# Designing a nanobody against the protease Prp

The target is Prp, a ribosomal processing cysteine protease from Bacillota; the sequence used here may be one domain of it. The binder is a nanobody (VHH), with three variable loops, CDR1 to CDR3, on a framework.

Target sequence: MIEVIFKKNNKLIKFSSKGHANFNENGKDLICSAVSSIIIGGLNALQNKDSFVIKIKSGYVDVESLIDASEHDIIVFETIYIQLKTIEENYSKYLKVI

Starting nanobody: QVQLQESGGGLVQAGGSLRLSCAASGRTSGIYMMAWFRQTPGKEREFVAAIGLKDPRILYADSVKGRLTISRGNAKNTVSLQMNVLKPDDTAVYYCAAFERYSLYQFLYWGQGTQVTVSS

A model of the two together, with the target as the first chain:
Amino acid sequence: MIEVIFKKNNKLIKFSSKGHANFNENGKDLICSAVSSIIIGGLNALQNKDSFVIKIKSGYVDVESLIDASEHDIIVFETIYIQLKTIEENYSKYLKVI
Amino acid sequence: QVQLQESGGGLVQAGGSLRLSCAASGRTSGIYMMAWFRQTPGKEREFVAAIGLKDPRILYADSVKGRLTISRGNAKNTVSLQMNVLKPDDTAVYYCAAFERYSLYQFLYWGQGTQVTVSS
Repeated sequence: MIEVIFKKNNKLIKFSSKGHANFNENGKDLICSAVSSIIIGGLNALQNKDSFVIKIKSGYVDVESLIDASEHDIIVFETIYIQLKTIEENYSKYLKVI
Repeated sequence: QVQLQESGGGLVQAGGSLRLSCAASGRTSGIYMMAWFRQTPGKEREFVAAIGLKDPRILYADSVKGRLTISRGNAKNTVSLQMNVLKPDDTAVYYCAAFERYSLYQFLYWGQGTQVTVSS
């Protein structure tokens, strides 16, 4: 199961994604691919990437703002969250978004 | 493959000043930003300030604006933290960090830390 945690305290962002969906055992995991595309594509849309500490490795993403995030970058994270919640609606056995 | 050496910590009276330095050595060509964090016992490490090595970008935590100043040192891959009007609340271990990036992959290197103690 993939667990996503998104927290916003005023303009300070904490975002993490951990785990594997295990939706398909032959490495063609559609849920992992969809989640990864949303997260990585969203992170690439950040305008002020250096305002964040970004850690990415297999089955793990962790992002934390160093300073107040810009309005644009807050919207990017909120969009990531909404898209992941949309997947969770039909795939809650494989993805949990908090 | 990146080593960080902090210096300049010590004991100082409230209202006093200290200047911390950090030098990066080893495979430093990928480092784009250096930073200071601090930590008091029982608390999480807190961001203080960061400075770009390849551009003029400077970042400060709100809690330190106006009293602490980060700057590039005279030597390549060296940064300093000028700490003015020090308060007992500034007592912490100060850590230097170096940031390397490949695409979205960010790697952080940490120094051993230097103690700053502010007495009243």

Residues are numbered sequentially along each chain, not by an antibody scheme. The site on Prp combines helical residues (Ile40, Leu43, Asn44, Lys49 to Ser51), a strand (Phe52 to Ile56) and loop residues (Asn48, Leu66 to Asp68). Every structure and binding outcome here is computed rather than measured.

Each variant mutates the reference, the best nanobody so far, and is compared with it. The starting nanobody is the first reference.

## Variant 1

The nanobody receives aspartate in place of Tyr32, glycine in place of Pro56, and glutamate in place of both Arg57 and Gln106. Tyr32 and Arg57 lie against target Asp50, the arginine forming a salt bridge, while Pro56 has no steady contact. Gln106 touches target Val53 and hydrogen-bonds to the backbone of Phe52 and Ile54.

Predicted binding is much weaker, and the variant is dropped. No reliable pose emerges. New acids near target Asp50 may be repelled, but no single mutation can be blamed.

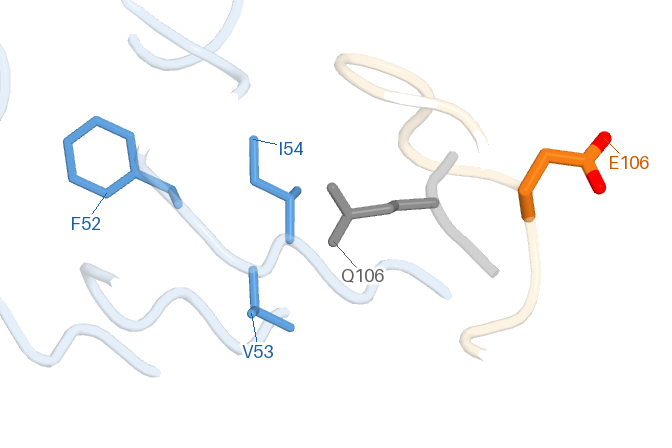
Glutamate (orange) in place of Gln106 (gray), laid onto the reference pose, with target Phe52, Val53 and Ile54 (blue). Here and below, any dashes link polar atoms that lie close in one sampled model; the text counts only contacts that most of the models share.

## Variant 2

CDR1 takes valine in place of Ile31, which has no steady contact with Prp. Predicted binding is essentially unchanged, so the reference stays. Valine also finds no partner, which probably explains why shortening this side chain matters so little.

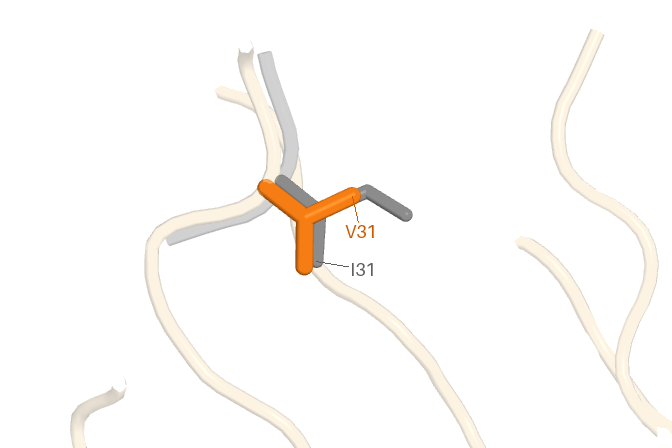
Valine in place of Ile31, with no target residue close enough to draw.

## Variant 3

CDR3 carries tryptophan in place of Leu104 and tyrosine in place of Gln106. Leu104 nestles among target Leu43, Asn44, Lys49 and Ile56, while Gln106 bonds to the target strand's backbone.

The pair is predicted to impair binding severely and is discarded. The complex cannot be modelled with confidence. Two aromatic side chains may be too bulky here, though neither is tested alone.

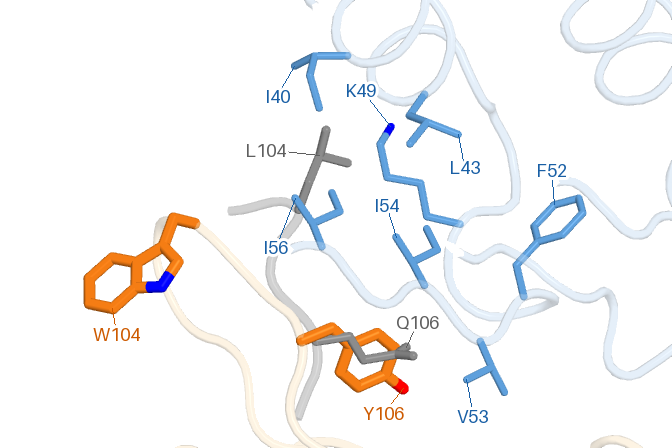
Tryptophan in place of Leu104 and tyrosine in place of Gln106, laid onto the reference pose near target Leu43, Lys49, Val53 and Ile56.

## Variant 4

This variant has arginine in place of Met33, a CDR1 residue that only grazes target Asp50 and Leu66. Predicted binding is reduced, and the reference stands. Arginine could in principle pair with that aspartate, but the pose is too uncertain to show a pairing or explain the loss.

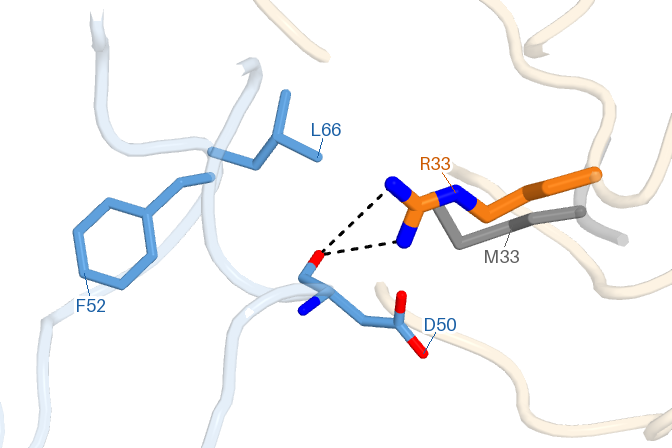
Arginine in place of Met33, with target Asp50, Phe52 and Leu66.

## Variant 5

CDR2 takes glutamine in place of Leu59, which rests against target Ile67. The mutation is predicted to weaken binding greatly and is not kept. No dependable pose results. A polar amide is probably a poor partner for isoleucine, since burying it costs hydrogen bonds to water.

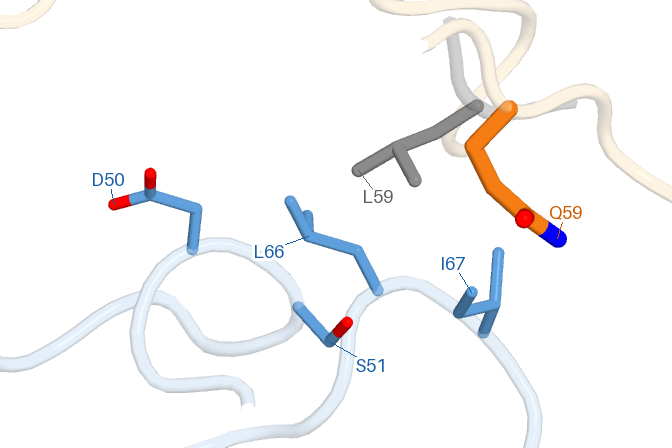
Glutamine in place of Leu59, laid onto the reference pose beside target Asp50, Ser51, Leu66 and Ile67.

## Variant 6

The mutations are methionine in place of Phe99, which touches target Val53 from CDR3, and isoleucine in place of Leu104, which sits between the target's helical residues and Ile56.

Predicted binding is far weaker, and both are dropped. The nanobody's placement becomes uncertain. Both replacements remain hydrophobic, suggesting that shape matters at one or both positions.

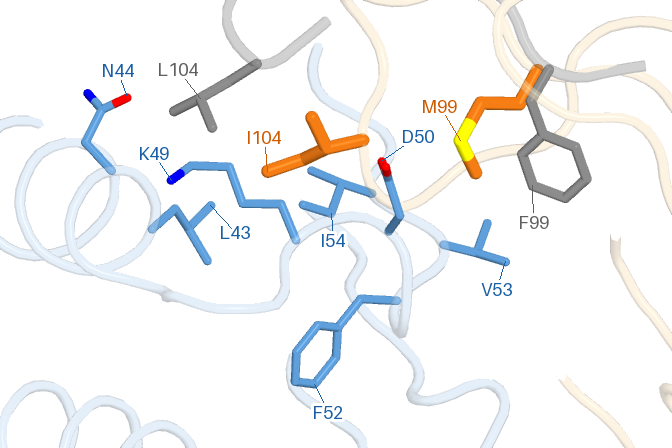
Isoleucine in place of Leu104 and methionine in place of Phe99, laid onto the reference pose near target Leu43, Asn44, Lys49 and Val53.

## Variant 7

Aspartate goes in place of Gln106, the hydrogen-bond partner of the target backbone at Phe52 and Ile54. Predicted binding is sharply reduced, so glutamine stays. There is no trustworthy pose to inspect. Aspartate's side chain is shorter and cannot donate hydrogen bonds, which may be costly with this reference's neighbouring residues.

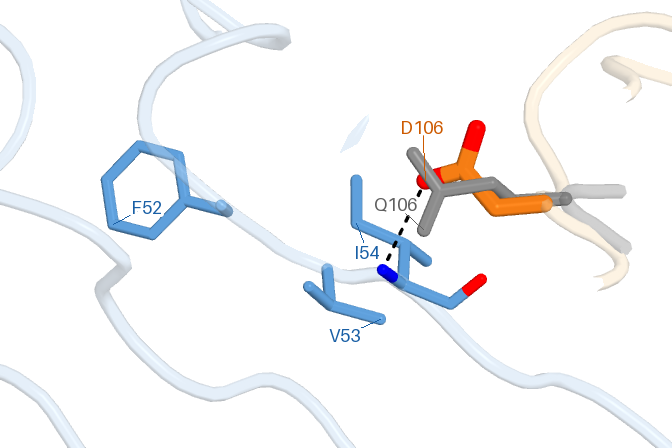
Aspartate in place of Gln106, with target Phe52, Val53 and Ile54.

## Variant 8

This variant combines valine in place of Leu59 with isoleucine in place of Phe99. The original residues contact target Ile67 and Val53, respectively.

Together the mutations are predicted to weaken binding greatly, and neither is retained. The pose is unresolved. Smaller side chains that branch near the backbone may fail to reach their hydrophobic partners.

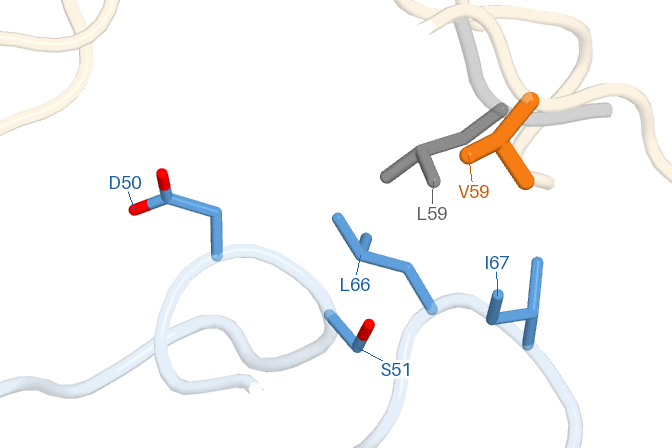
Valine in place of Leu59, laid onto the reference pose with target Asp50, Ser51, Leu66 and Ile67.

## Variant 9

The nanobody takes asparagine in place of Tyr32, which lies against target Asp50, and methionine in place of Leu59, which meets target Ile67. Predicted binding is improved, and this becomes the reference.

Asn32 only brushes Asp50, while Met59 reaches target Ser51 as well as Ile67. Nanobody Arg101 gains contact with target Lys49 and a hydrogen bond to its backbone. Methionine's flexible reach may help, although this comparison cannot separate the two mutations.

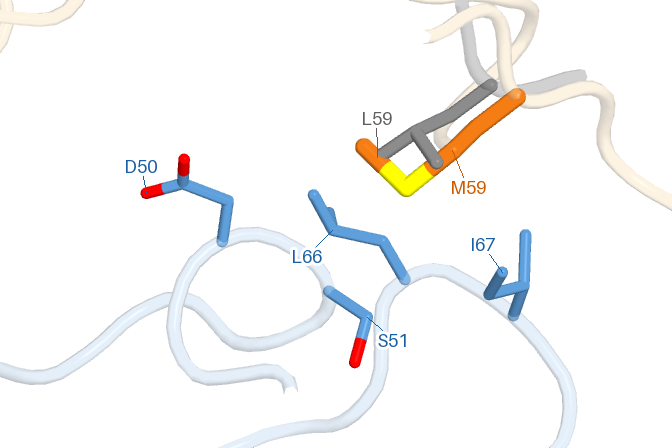
Methionine in place of Leu59, with target Asp50, Ser51, Leu66 and Ile67.

## Variant 10

CDR3 has glycine in place of Ser103, which lightly touches target Asn44. This is predicted to strengthen binding and is carried forward. Gly103 merely grazes target Lys49, so contacts do not explain the gain. Glycine's backbone freedom may let the loop settle more comfortably.

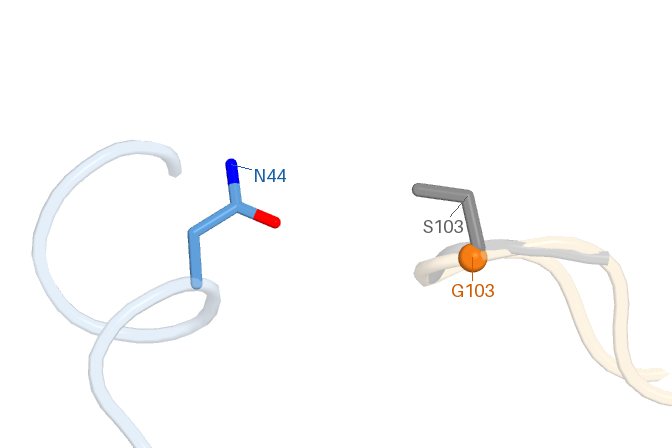
Glycine in place of Ser103, with target Asn44.

## Variant 11

Next comes lysine in place of Arg101. This CDR3 arginine forms a salt bridge with target Asp50, leans on Lys49 and bonds to that residue's backbone.

Predicted binding is much weaker, and arginine is kept. No convincing pose remains. Positive charge alone seems insufficient; arginine's broad guanidinium group can probably serve several partners in a way that lysine's amine cannot.

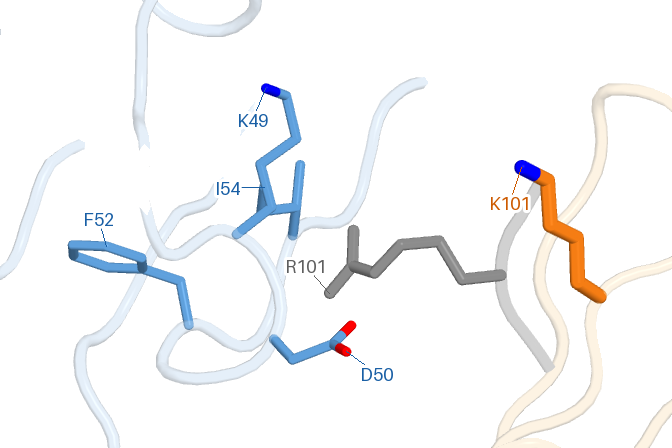
Lysine in place of Arg101, laid onto the reference pose near target Lys49, Asp50, Phe52 and Ile54.

## Variant 12

The mutation is serine in place of Tyr105, a CDR3 residue resting on target Ile56. It is predicted to impair binding, leaving the reference as it is.

Ser105 hydrogen-bonds to the Ile56 backbone, and nanobody Gln106 gains a main-chain bond with target Ile54. However, packing on Ile56 disappears, as does that of nanobody Arg101 on target Lys49. In this setting, the new bonds apparently do not repay those losses.

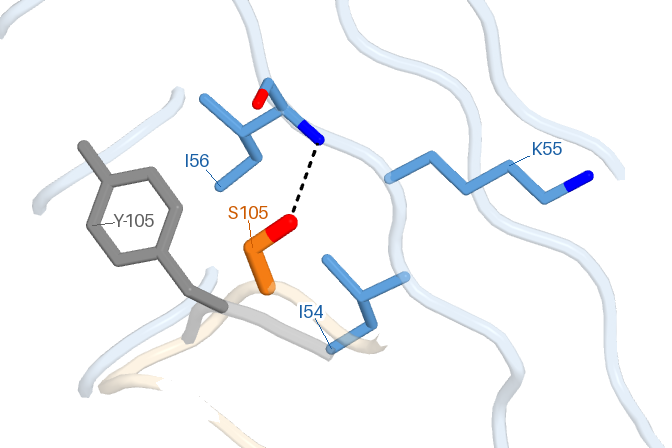
Serine in place of Tyr105, with target Ile54, Lys55 and Ile56.

## Variant 13

This variant has phenylalanine in place of Met59, leucine in place of Phe99, isoleucine in place of Leu104 and valine in place of Leu108. Met59 contacts target Ser51 and Ile67, and Leu104 the patch around target Leu43. Leu108, in CDR3, rests on target Val53, which Phe99 now only skims.

Predicted binding is weaker, and the set is dropped. Phe59 loses Ser51, and Leu99 and Val108 scarcely reach Val53. Ile104 adds target Ile40, while nanobody Gln106 gains packing on Val53 and Ile54. The losses may outweigh these gains, but the individual effects are unknown.

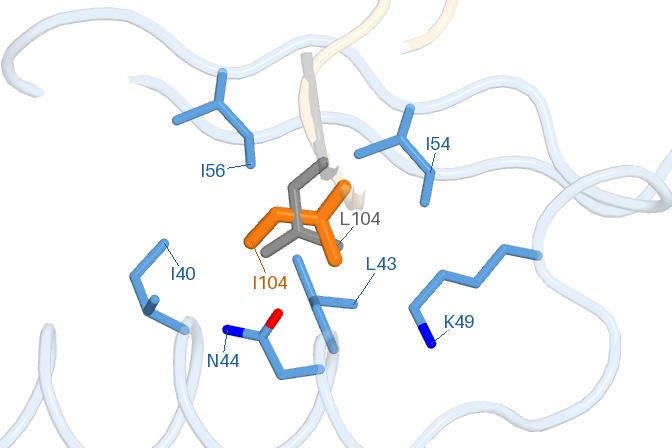
Isoleucine in place of Leu104, with target Ile40, Leu43, Asn44, Lys49, Ile54 and Ile56.

## Variant 14

Leucine returns in place of Met59, which spans target Ser51 and Ile67. Predicted binding is reduced, so methionine stays.

Leu59 keeps Ile67 but loses Ser51, although nanobody Arg57 gains packing on target Asp50. This reversal isolates a benefit of methionine, plausibly because its longer, unbranched chain fits against both neighbours.

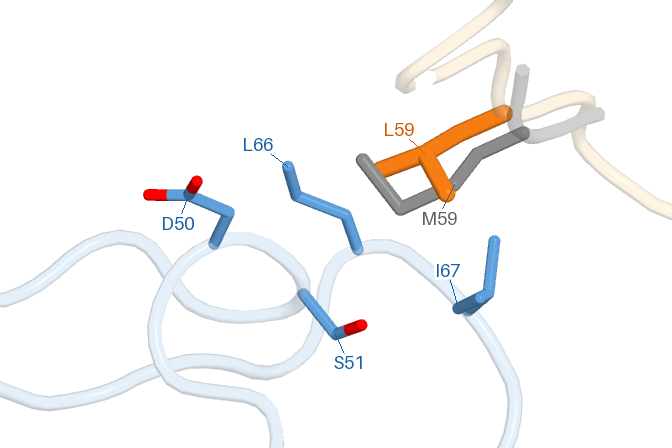
Leucine in place of Met59, with target Asp50, Ser51, Leu66 and Ile67.

## Variant 15

Valine in place of Ile31 is tried on the current reference, where the isoleucine still lacks a stable target contact. Predicted binding is again about the same, and the mutation is not adopted. Valine likewise stays out of the interface.

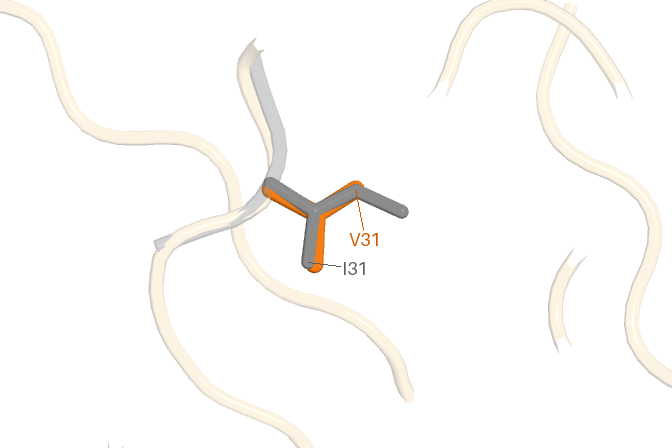
Valine in place of Ile31, with no target residue within drawing range.

## Variant 16

The nanobody receives valine in place of Arg57, proline in place of Arg101, tyrosine in place of Leu104 and histidine in place of Tyr105. Both arginines form salt bridges with target Asp50. Leu104 and Tyr105 share target Ile56, with Leu104 also meeting the helical patch.

The combination is predicted to impair binding severely and is rejected. It yields no reliable pose. Removing both salt bridges is a likely contributor, though proline's rigidity or crowding at position 104 could also matter.

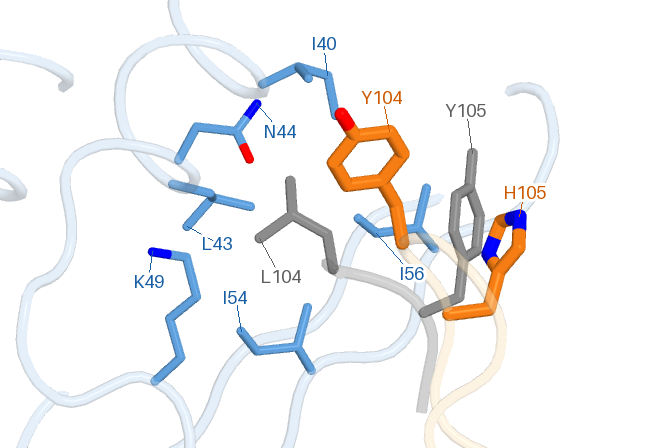
Tyrosine in place of Leu104 and histidine in place of Tyr105, laid onto the reference pose near target Ile40, Leu43, Asn44 and Ile56.

## Variant 17

The mutations are arginine in place of Met33, threonine in place of Asp55, serine in place of Tyr105 and aspartate in place of Gln106. Met33 grazes target Asp50 and Leu66, and Asp55 in CDR2 has no steady contact. Tyr105 rests on target Ile56, while Gln106 bonds to the backbone of target Ile54.

Predicted binding is stronger, and all four enter the reference. Arg33 lies against target Asp50, forms a salt bridge with it and hydrogen-bonds to the backbone of Asp50 and Phe52. Thr55 brushes Asp50, which nanobody Met59 now also contacts. Ser105 both touches Ile56 and bonds to its backbone. Asp106 lies against target Val53 and Ile54, bonding to the Ile54 backbone partly through its own main chain.

Three of these mutations were each predicted to weaken binding alone, two of them on an earlier reference, so their value depends on context. Together they may seat the nanobody better along the strand, and removing its Asp55 may ease repulsion near target Asp50. No single mutation can take the credit.

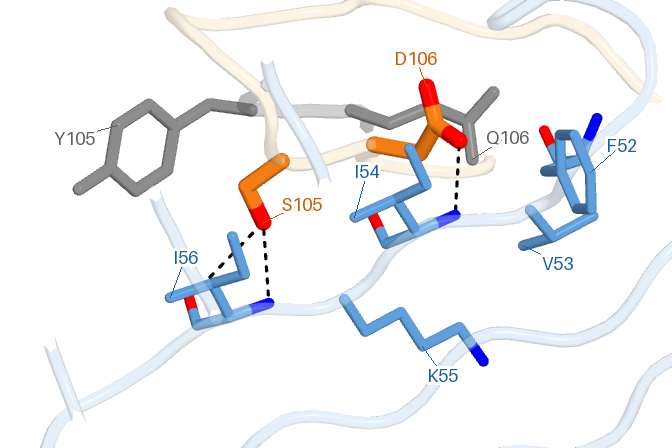
Aspartate in place of Gln106 and serine in place of Tyr105, with target Phe52 through Ile56.

## Variant 18

This variant carries lysine in place of Arg33, threonine in place of Ile58, leucine in place of Met59 and glutamate in place of Asp106. Arg33 engages target Asp50 and Phe52, Met59 touches target Asp50, Ser51 and Ile67, and Asp106 follows the target strand. Ile58 in CDR2 has no lasting contact.

Predicted binding is greatly reduced, and the reference holds. Lys33 keeps the salt bridge but loses the Phe52 bond, Leu59 retains only Asp50, and Glu106 keeps its hydrogen bonds without the packing. Nanobody Arg101 also loses its hold on target Lys49 and Phe52. These conservative mutations seem collectively to loosen a close fit.

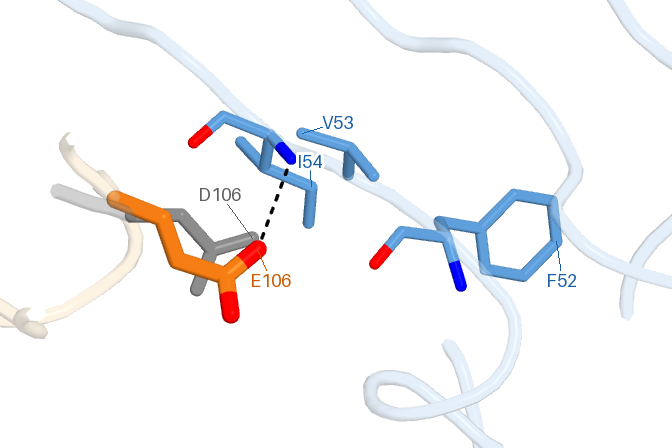
Glutamate in place of Asp106, with target Phe52, Val53 and Ile54.

## Variant 19

CDR1 takes aspartate in place of Ser29 and asparagine in place of Gly30; neither original residue steadily contacts Prp. Predicted binding is effectively unchanged, and the pair is not kept. The new residues also lack partners, and a new contact between nanobody Arg57 and target Asn48 brings no evident benefit.

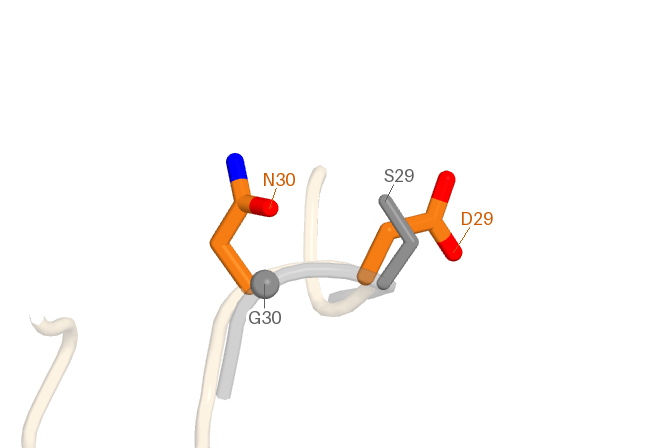
Aspartate in place of Ser29 and asparagine in place of Gly30, with no target residue near enough to show.

## The final design and what Prp wants

The best design is variant 17, whose predicted binding is much stronger than the starting nanobody's and whose interface is modelled with confidence. It carries Asn32, Arg33, Thr55, Met59, Gly103, Ser105 and Asp106.

Final nanobody: QVQLQESGGGLVQAGGSLRLSCAASGRTSGINRMAWFRQTPGKEREFVAAIGLKTPRIMYADSVKGRLTISRGNAKNTVSLQMNVLKPDDTAVYYCAAFERYGLSDFLYWGQGTQVTVSS

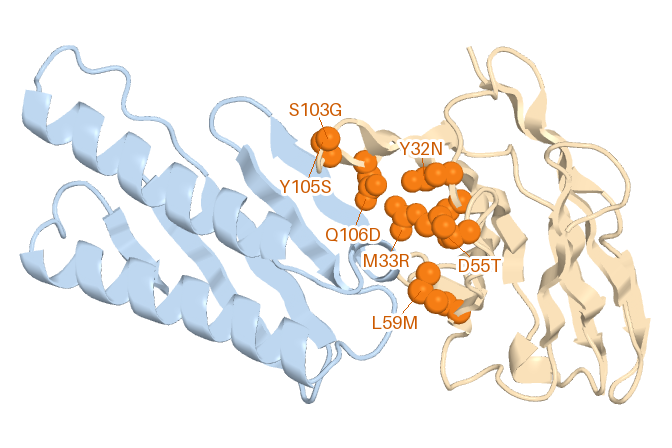
The final complex, with Prp pale blue, the nanobody pale orange and side chains that differ from the start as orange spheres.

The predictions favor surrounding target Asp50 with arginines that also bond to nearby backbone. Nanobody Arg101 does this, and lysine does not substitute for it. Arg33 joins it in the final combination.

Along the target strand, the predictions favor backbone hydrogen bonds combined with close packing, supplied by the small polar residues Ser105 and Asp106. These are favored as a set with Arg33 and Thr55, and should not be assumed to help separately.

Hydrophobic contacts complete the interface. Flexible methionine is preferred at nanobody position 59, across target Asp50, Ser51 and Ile67. Leu104 sits between the target's helical patch and Ile56, Phe99 covers target Val53, and framework Phe37 and Phe47, never varied, meet target Leu66. Glycine is favored over serine at position 103, while the mutations tried at 29 to 31 make little difference.

The predictions argue against glutamine or leucine at position 59 and, less directly, against added acids near target Asp50. Every variant replacing Phe99 or Leu104 also has weaker predicted binding, although neither is mutated alone. At this site, preserving charge or hydrophobicity is often not enough to preserve the predicted fit.